The binder covers a patch of a Bacillales YugN-like family protein where a strand, neighbouring helices and short loops meet, offering a mixture of nonpolar side chains, polar groups and accessible backbone. It is a nanobody (VHH) of 119 residues, with binding loops CDR1, CDR2 and CDR3. All structures and effects on binding described here are computed predictions, not laboratory measurements.

Target sequence: MKFENTGIEGKTVQFSVLEHIAGSVGLFRDGHWDYERATYDYKFENMVTGDVFYLRVPSVAIEGVVEDSAAIMKLGVPYIGKHYYPHGVEYEDEEFPEEIIKASNDILKQFEELLEKAVV

Starting nanobody: EVQLVESGGGLVQPGRSLTLSCAASGFIFFVFMMGWYRQAPGKQRELVAAIGALGPNYADSVKGRFTISRDNAKNSIYLQMNSLRPEDTALYYCARINTPSRNGAPDYWGQGTQVTVSS

Modelled complex:
């Protein structure tokens, strides 16, 4: 499921600033990156059912490379997907619980507001 | 800076109830999973209960007796502990859980509040 019209897609931000802002709302890239791309993940875990969902914010380096503090990152369209244990495969076209959709929108709104304060 | 401040610990008799509170500050509260951990003397710190967007989870030893709750308007979590037993005696810690990158590993801790269940 994609989250369009959030005000996030197409925004540009310095890599070091993106790392700080994303982290403040629970979005972490950890190992989900290479020198051209970084995807920031928020994990939802249902500890009763074992279901795992990820809210993801993709980005690409348009100046410099990922890990360069001065690189300029361009944000893509946020999306959610379900993580299927034990396969680790994510299916974006699945039905999602209303609480996951609502929580994702709340997180993305906070993220967008912080990005706006950091625009330059 | 992240701060977690526990309160509500004390000495209680077996079979009684106690409510723990944790006030959080220095971060965007609603986005993080929060948990209660405990450490008895000579034992490792263990998860008691955690609460996130998908609701609560509990250690088997406390299911049906303990209830975790969350008030995002007050930046607080609570642990209602019913039917307390001597083996629940421990230092209880509030924790912020970094679920996306650490698979439920805490990244910040409070100082703890002592719960003692004794005749």
């Amino acid at each position: 499921m994609k989250f369009e019209n959030t005000g996030i897609e197409g925004k540009t931000v310095q890599f070091s600033v993106l790392e700080h802002i994303a982290g403040s709302v629970g979005l972490f890239r950890d190992g989900h990156w290479d020198y051209e791309r970084a995807t920031y993940d928020y994990k939802f875990e249902n500890m009763v059912t074992g279901d795992v969902f990820y809210l993801r914010v993709p980005s690409v380096a348009i100046e410099g490379v990922v890990e360069d503090s001065a690189a300029i990152m361009k944000l893509g369209v946020p999306y959610i997907g379900k993580h299927y244990y034990p396969h680790g495969v994510e299916y974006e076209d699945e039905e999602f619980p209303e609480e996951i959709i609502k929580a994702s929108n709340d997180i993305l709104k906070q993220f967008e507001e912080l990005l706006e304060k950091a625009v330059v | 800076e992240v701060q977690l401040v526990e309160s509500g610990g004390g000495l209680v008799q077996p079979g009684r109830s106690l409510t723990l509170s944790c006030a959080a500050s220095g971060f965007i509260f609603f986005v993080f999973m929060m948990g209660w951990y405990r450490q008895a003397p000579g034992k490792q710190r263990e998860l008691v209960a955690a609460i996130g967007a998908l609701g609560p989870n509990y250690a088997d030893s406390v299911k049906g007796r303990f209830t975790i709750s969350r008030d995002n308007a007050k930046n607080s979590i609570y642990l209602q502990m019913n039917s307390l037993r001597p083996e629940d005696t421990a230092l209880y810690y509030c924790a912020r859980i970094n679920t996306p990158s650490r698979n439920g590993a805490p990244d910040y801790w409070g100082q703890g509040t002592q719960v003692t269940v004794s005749s």

Residues are numbered sequentially along each chain, not by an antibody scheme. Each variant is made from the baseline, the best design so far, and compared with it.

## Variant 1: L54I

Problem. How should L54I rank against the baseline in binding the target?

Solution. Below it, by prediction. In CDR2, the binder's L54 rests against target E45, N46 and I100, whereas the isoleucine variant has no reliable placement. The two side chains are equal in size, so branching closer to the backbone may spoil the fit. L54 stays.

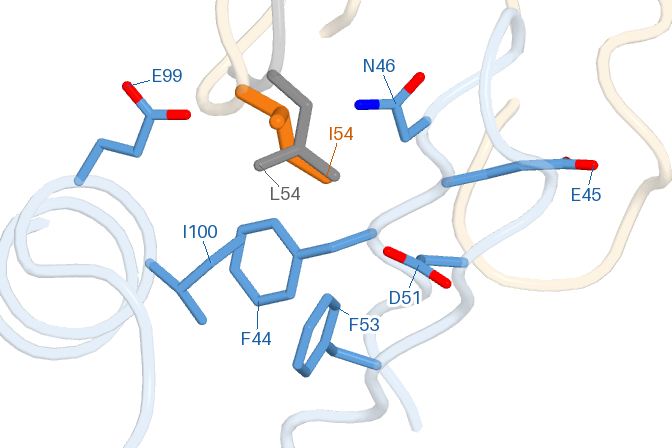
L54I beside target E45, N46 and I100, with the old side chain gray, the new one orange and target residues blue. In every panel, a dashed line is a polar contact in that particular model; the discussion ignores those that don't recur across predictions.

## Variant 2: V31L

Problem. For binding, is V31L an upgrade or a downgrade?

Solution. A predicted downgrade. The binder's V31, in CDR1, touches target V25 and Y42, and its backbone hydrogen-bonds to Y42. With leucine the bound arrangement is uncertain, perhaps because a longer side chain holds that backbone away from its partner. The baseline is unchanged.

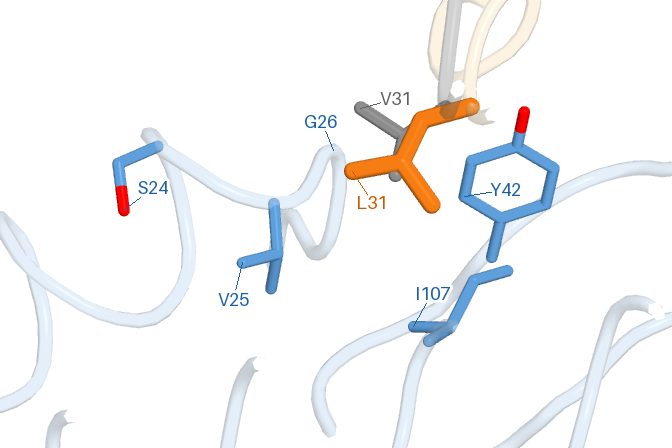
V31L with target S24, V25, Y42 and I107.

## Variant 3: V31N

Problem. What is the call on V31N: keep, cut or indifferent?

Solution. Cut; binding is expected to worsen. Asparagine brings a polar amide to where the binder's valine meets target V25 and Y42, and no dependable complex emerges. Burying an amide without hydrogen-bond partners is costly, which may be the trouble here.

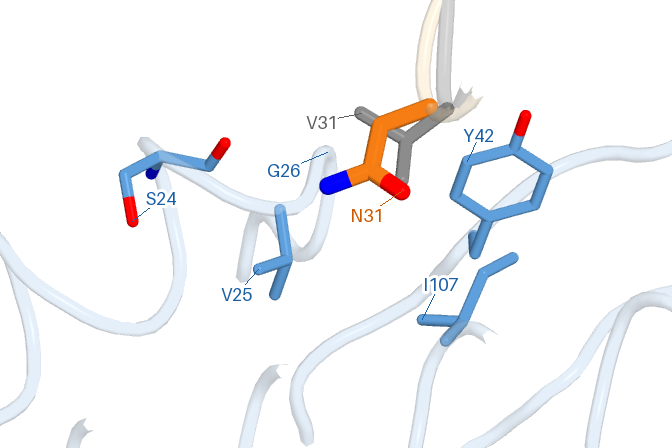
V31N laid onto the earlier design's pose, near target V25 and Y42.

## Variant 4: V31P

Problem. Is V31P a favourable change for binding?

Solution. Yes, the prediction is strongly favourable. Proline preserves the contact with target V25 and the backbone hydrogen bond to Y42, though it no longer nestles against Y42. The binder's F32 now reaches target S24, while its M33 and S101 lose their packing against target M47 and F28, respectively. Proline is compact and restricts the backbone, so it plausibly holds CDR1 in a shape suited to this surface. V31P enters the baseline.

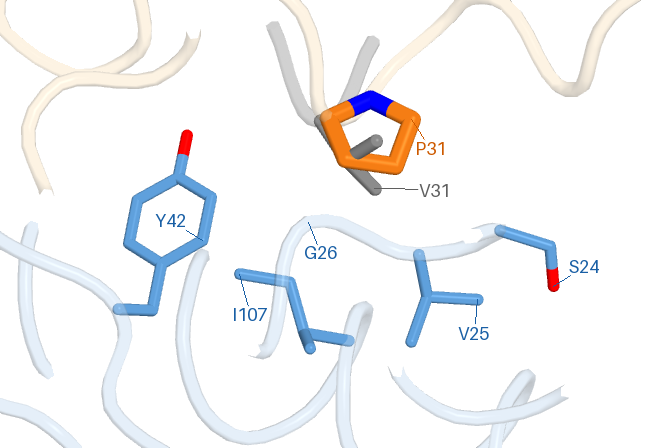
V31P among target S24, V25, G26 and Y42.

## Variant 5: N57Y

Problem. Where does N57Y rank relative to the baseline?

Solution. Above it in predicted binding. The binder's N57, in CDR2, has no consistent partner on the target. Tyrosine lies against target M47, and the binder's M33 regains its contact with that residue. Aromatic rings pair well with methionine, so the gain probably comes from enclosing this loop side chain. N57Y is carried forward with V31P.

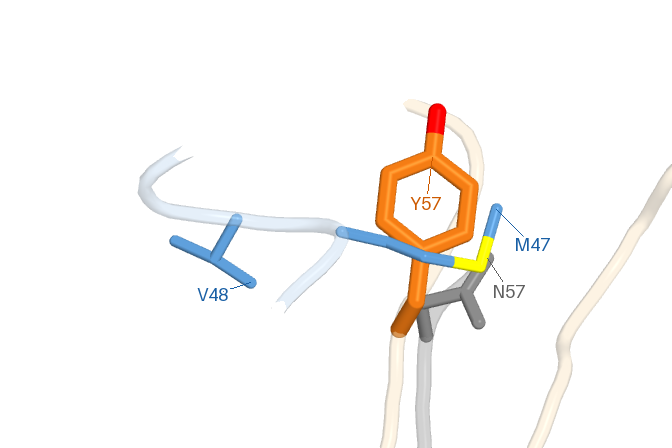
N57Y next to target M47 and V48.

## Variant 6: P56L

Problem. Does P56L upgrade or downgrade binding?

Solution. It is a large downgrade in the model. At this CDR2 position, proline and leucine alike only graze target V48, but the substitution costs the binder's L54 its contact with target E99. This suggests that proline matters for shaping the loop and positioning its neighbours. P56 stays.

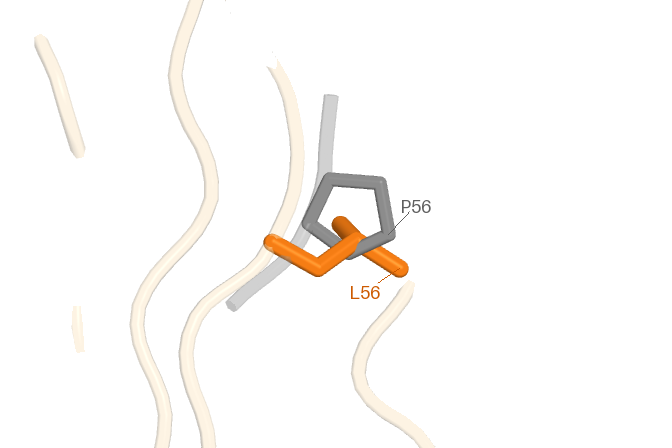
P56L, with no target residue close enough to be drawn.

## Variant 7: F32R

Problem. Keep, cut or indifferent: which suits F32R?

Solution. Cut; predicted binding worsens sharply. The binder's F32, in CDR1, covers target S24 and G26, and the arginine variant cannot be placed with confidence. Such small residues leave a shallow surface that probably suits a flat ring better than a flexible, charged chain.

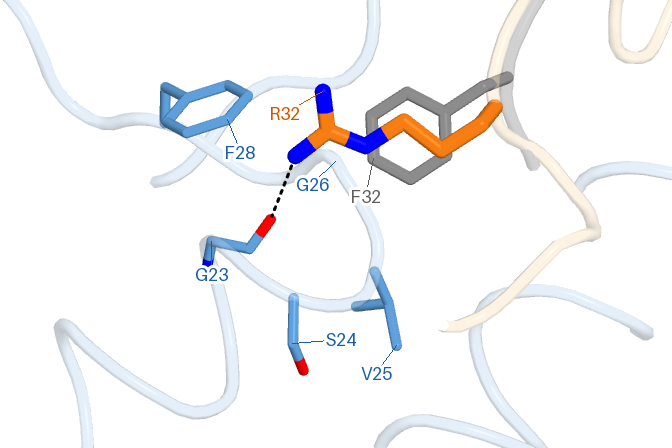
F32R near target S24, G26 and F28.

## Variant 8: L54N

Problem. Could L54N be called favourable for binding?

Solution. No, it is computed to be highly unfavourable. In this baseline the binder's L54 sits among target F44, E45, N46, E99 and I100. Asparagine has a similar outline but yields no trustworthy binding position, suggesting that the nonpolar character of leucine matters beside target F44 and I100. L54 is retained.

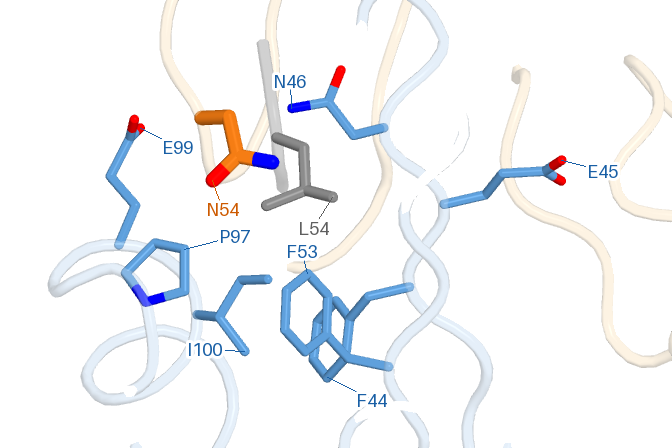
L54N among target F44, E45, N46, E99 and I100.

## Variant 9: P31F

Problem. How does P31F rank against the baseline?

Solution. Far below it in modelled binding. The binder's P31 meets target V25 and makes the backbone hydrogen bond to Y42; with phenylalanine, the docking becomes uncertain. The ring is nonpolar, but it likely demands too much room while also giving up proline's restraint. P31 stays.

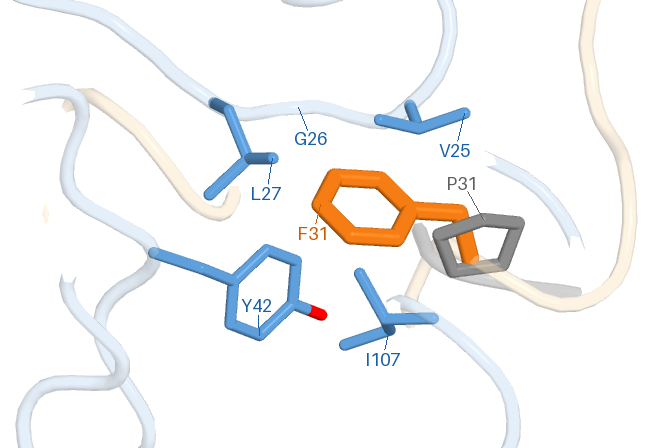
P31F with target V25, G26, Y42 and I107.

## Variant 10: S101Y

Problem. Is S101Y an upgrade or a downgrade for binding?

Solution. Neither; the prediction is roughly a sideways move. The binder's S101, in CDR3, only brushes target D30, and tyrosine makes just glancing contact with target F28 and D30. The position seems to lie at the rim, where a larger side chain adds little. The baseline keeps serine.

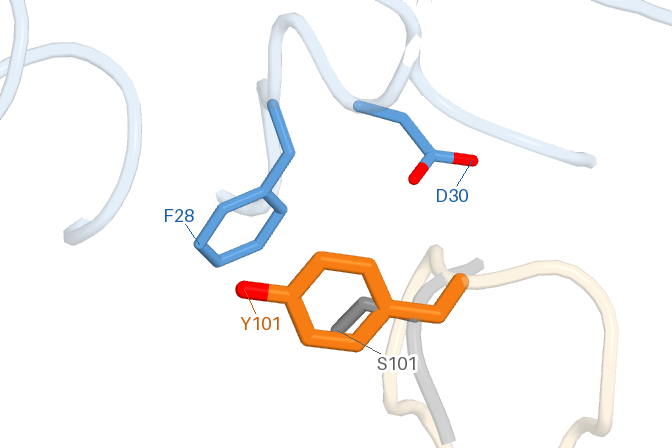
S101Y beside target F28 and D30.

## Variant 11: P31Y

Problem. Should P31Y be kept, cut or treated with indifference?

Solution. Cut; binding is predicted to be much worse. The fit of the binder's P31 at target V25 and Y42 gives way to an unreliable placement. Tyrosine fares poorly just as phenylalanine does, consistent with a site too tight for an aromatic ring, with or without a hydroxyl.

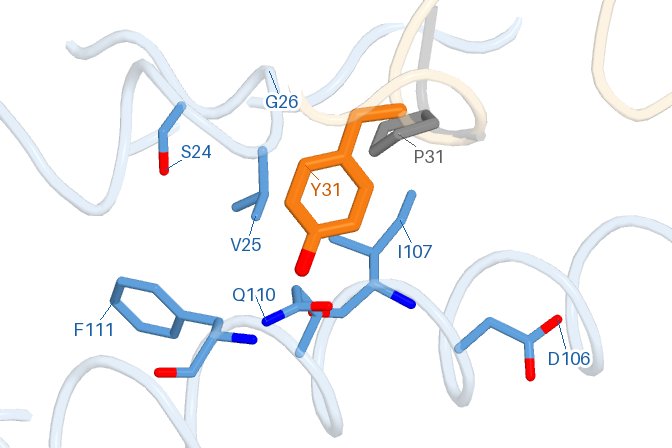
P31Y laid onto the earlier design's pose, near target V25, I107 and Q110.

## Variant 12: M33F

Problem. Does M33F count as a favourable change?

Solution. No, the expected effect on binding is very unfavourable. Methionine and phenylalanine at this CDR1 position each lean on target M47, so the contacts do not explain the drop. A rigid ring may fit less easily than a flexible chain, but that is conjecture. M33 stays.

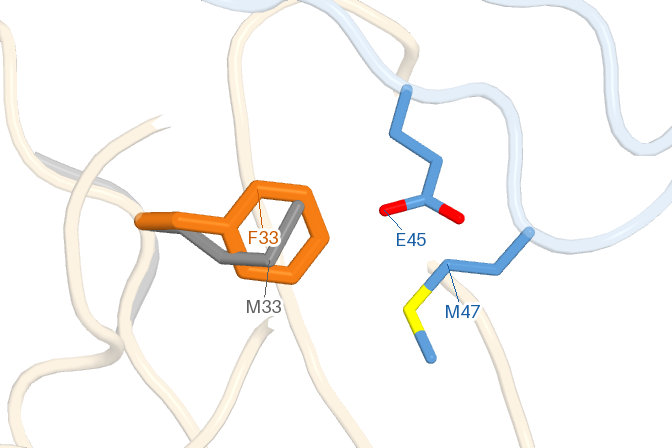
M33F with target E45 and M47.

## Variant 13: I28L

Problem. What rank does I28L earn against the baseline?

Solution. Its predicted binding falls far below. The binder's I28, in CDR1, bridges target S24 and Q110, which lie in separate helices. Leucine holds on to Q110 but loses S24. Isoleucine's branching appears better suited to spanning the gap, and I28 remains.

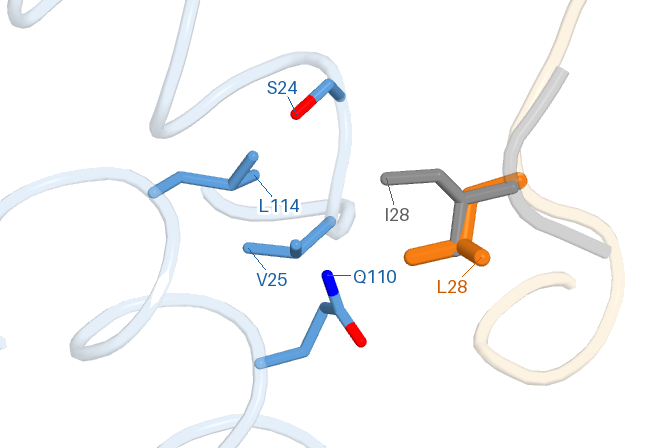
I28L near target S24, V25, Q110 and L114.

## Variant 14: L54H

Problem. Upgrade or downgrade: which describes L54H?

Solution. A steep downgrade in computed binding. Histidine replaces the binder's leucine in the patch around target F44 and I100, and the complex is no longer well defined. A flat, polar ring presumably matches neither the shape nor the chemistry of this site. The baseline stands.

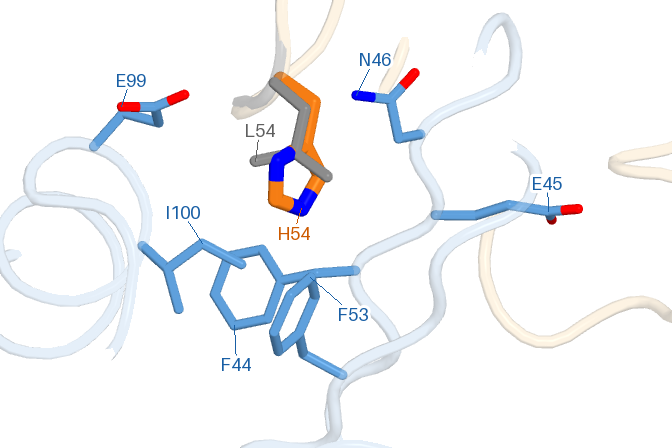
L54H laid onto the earlier design's pose, among target F44, N46, E99 and I100.

## Variant 15: F30V

Problem. What is the verdict on F30V: keep, cut or indifferent?

Solution. Cut; modelled binding deteriorates greatly. The binder's F30, in CDR1, lies along a target helix at D106, I107 and Q110. The valine variant finds no convincing position, probably because its short side chain cannot cover successive helical turns as the ring does.

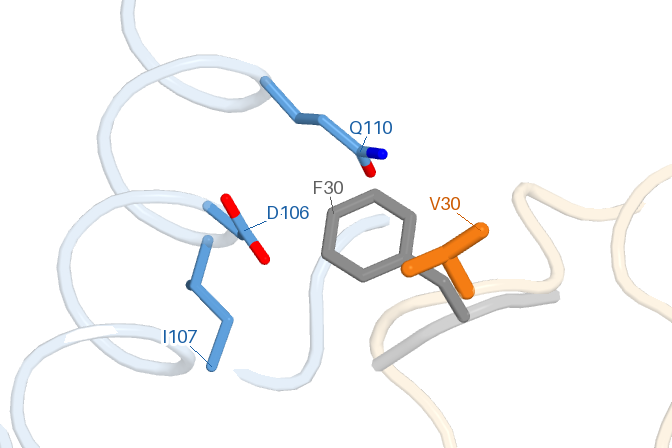
F30V beside target D106, I107 and Q110.

## Variant 16: P100Y

Problem. Would P100Y be favourable for binding the target?

Solution. Yes, favourable by prediction. The binder's P100, in CDR3, contacts target F28 and K43. Tyrosine instead rests against target F28, D30 and D41 and hydrogen-bonds to D41, while the binder's T99 gains a hydrogen bond to the backbone of target K43. A ring tipped with a hydroxyl seems well matched to this aromatic and acidic patch, and removing proline may let the loop adjust. P100Y joins the baseline.

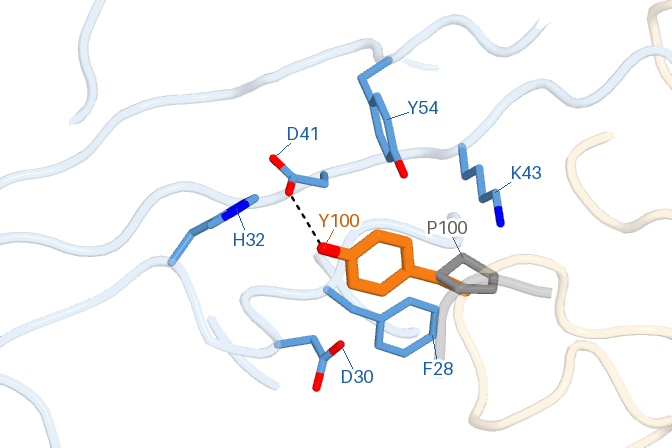
P100Y with target F28, D30, D41 and K43.

## Variant 17: P31V

Problem. How should P31V, which restores the starting residue, rank against the baseline?

Solution. Below it in expected binding. Valine maintains the contact with target V25 and the backbone hydrogen bond to Y42, but the binder's F32 loses its hold on target S24. This mirrors V31P and supports the idea that proline helps by positioning its neighbour. P31 stays.

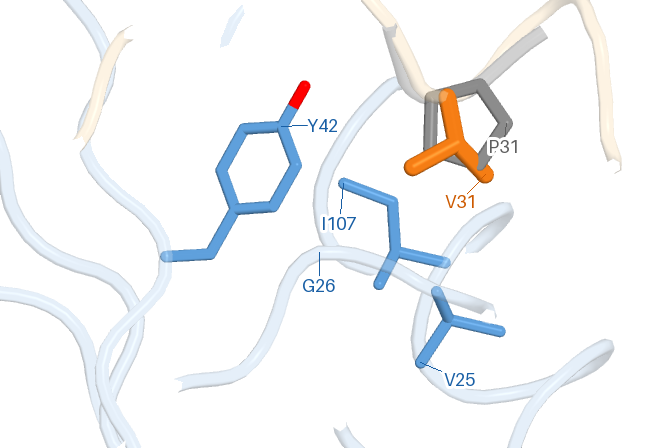
P31V near target V25, G26, Y42 and I107.

## What the target asks of a binder

The best design is V31P+N57Y+P100Y. Its predicted binding is far better than that of the start, and its interface is modelled with confidence.

Final sequence: EVQLVESGGGLVQPGRSLTLSCAASGFIFFPFMMGWYRQAPGKQRELVAAIGALGPYYADSVKGRFTISRDNAKNSIYLQMNSLRPEDTALYYCARINTYSRNGAPDYWGQGTQVTVSS

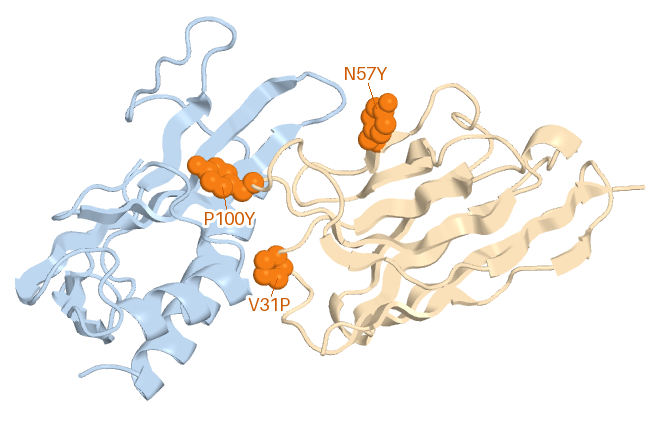
The whole final complex, with the target pale blue, the binder pale orange and the side chains of V31P+N57Y+P100Y as orange spheres.

In CDR1, the predictions favour closely fitted nonpolar residues: I28 between target S24 and Q110, the F30 ring along the helix bearing target I107, and the F32 ring over target S24 and G26. Binder position 31, beside target V25 and Y42, does best with proline and next best with valine. Larger or polar residues there are disfavoured, as are leucine at 28, valine at 30 and arginine at 32.

Around target F44 and I100, the predictions favour leucine at binder position 54 over isoleucine, asparagine or histidine, with the binder's A53 also touching F44. Target M47 is best met by tyrosine at binder position 57 and methionine, rather than phenylalanine, at 33. The binder's P56 is worth preserving despite its minimal contact, probably for loop shape.

In CDR3, the predictions favour tyrosine at 100, offering a ring to target F28 and a hydrogen bond to target D41, while the binder's T99 bonds to the target backbone. Tyrosine at 101 brings no evident benefit. Overall, added bulk is favoured where it reaches a suitable partner, as at 57 and 100, and is best avoided where the fit already appears close.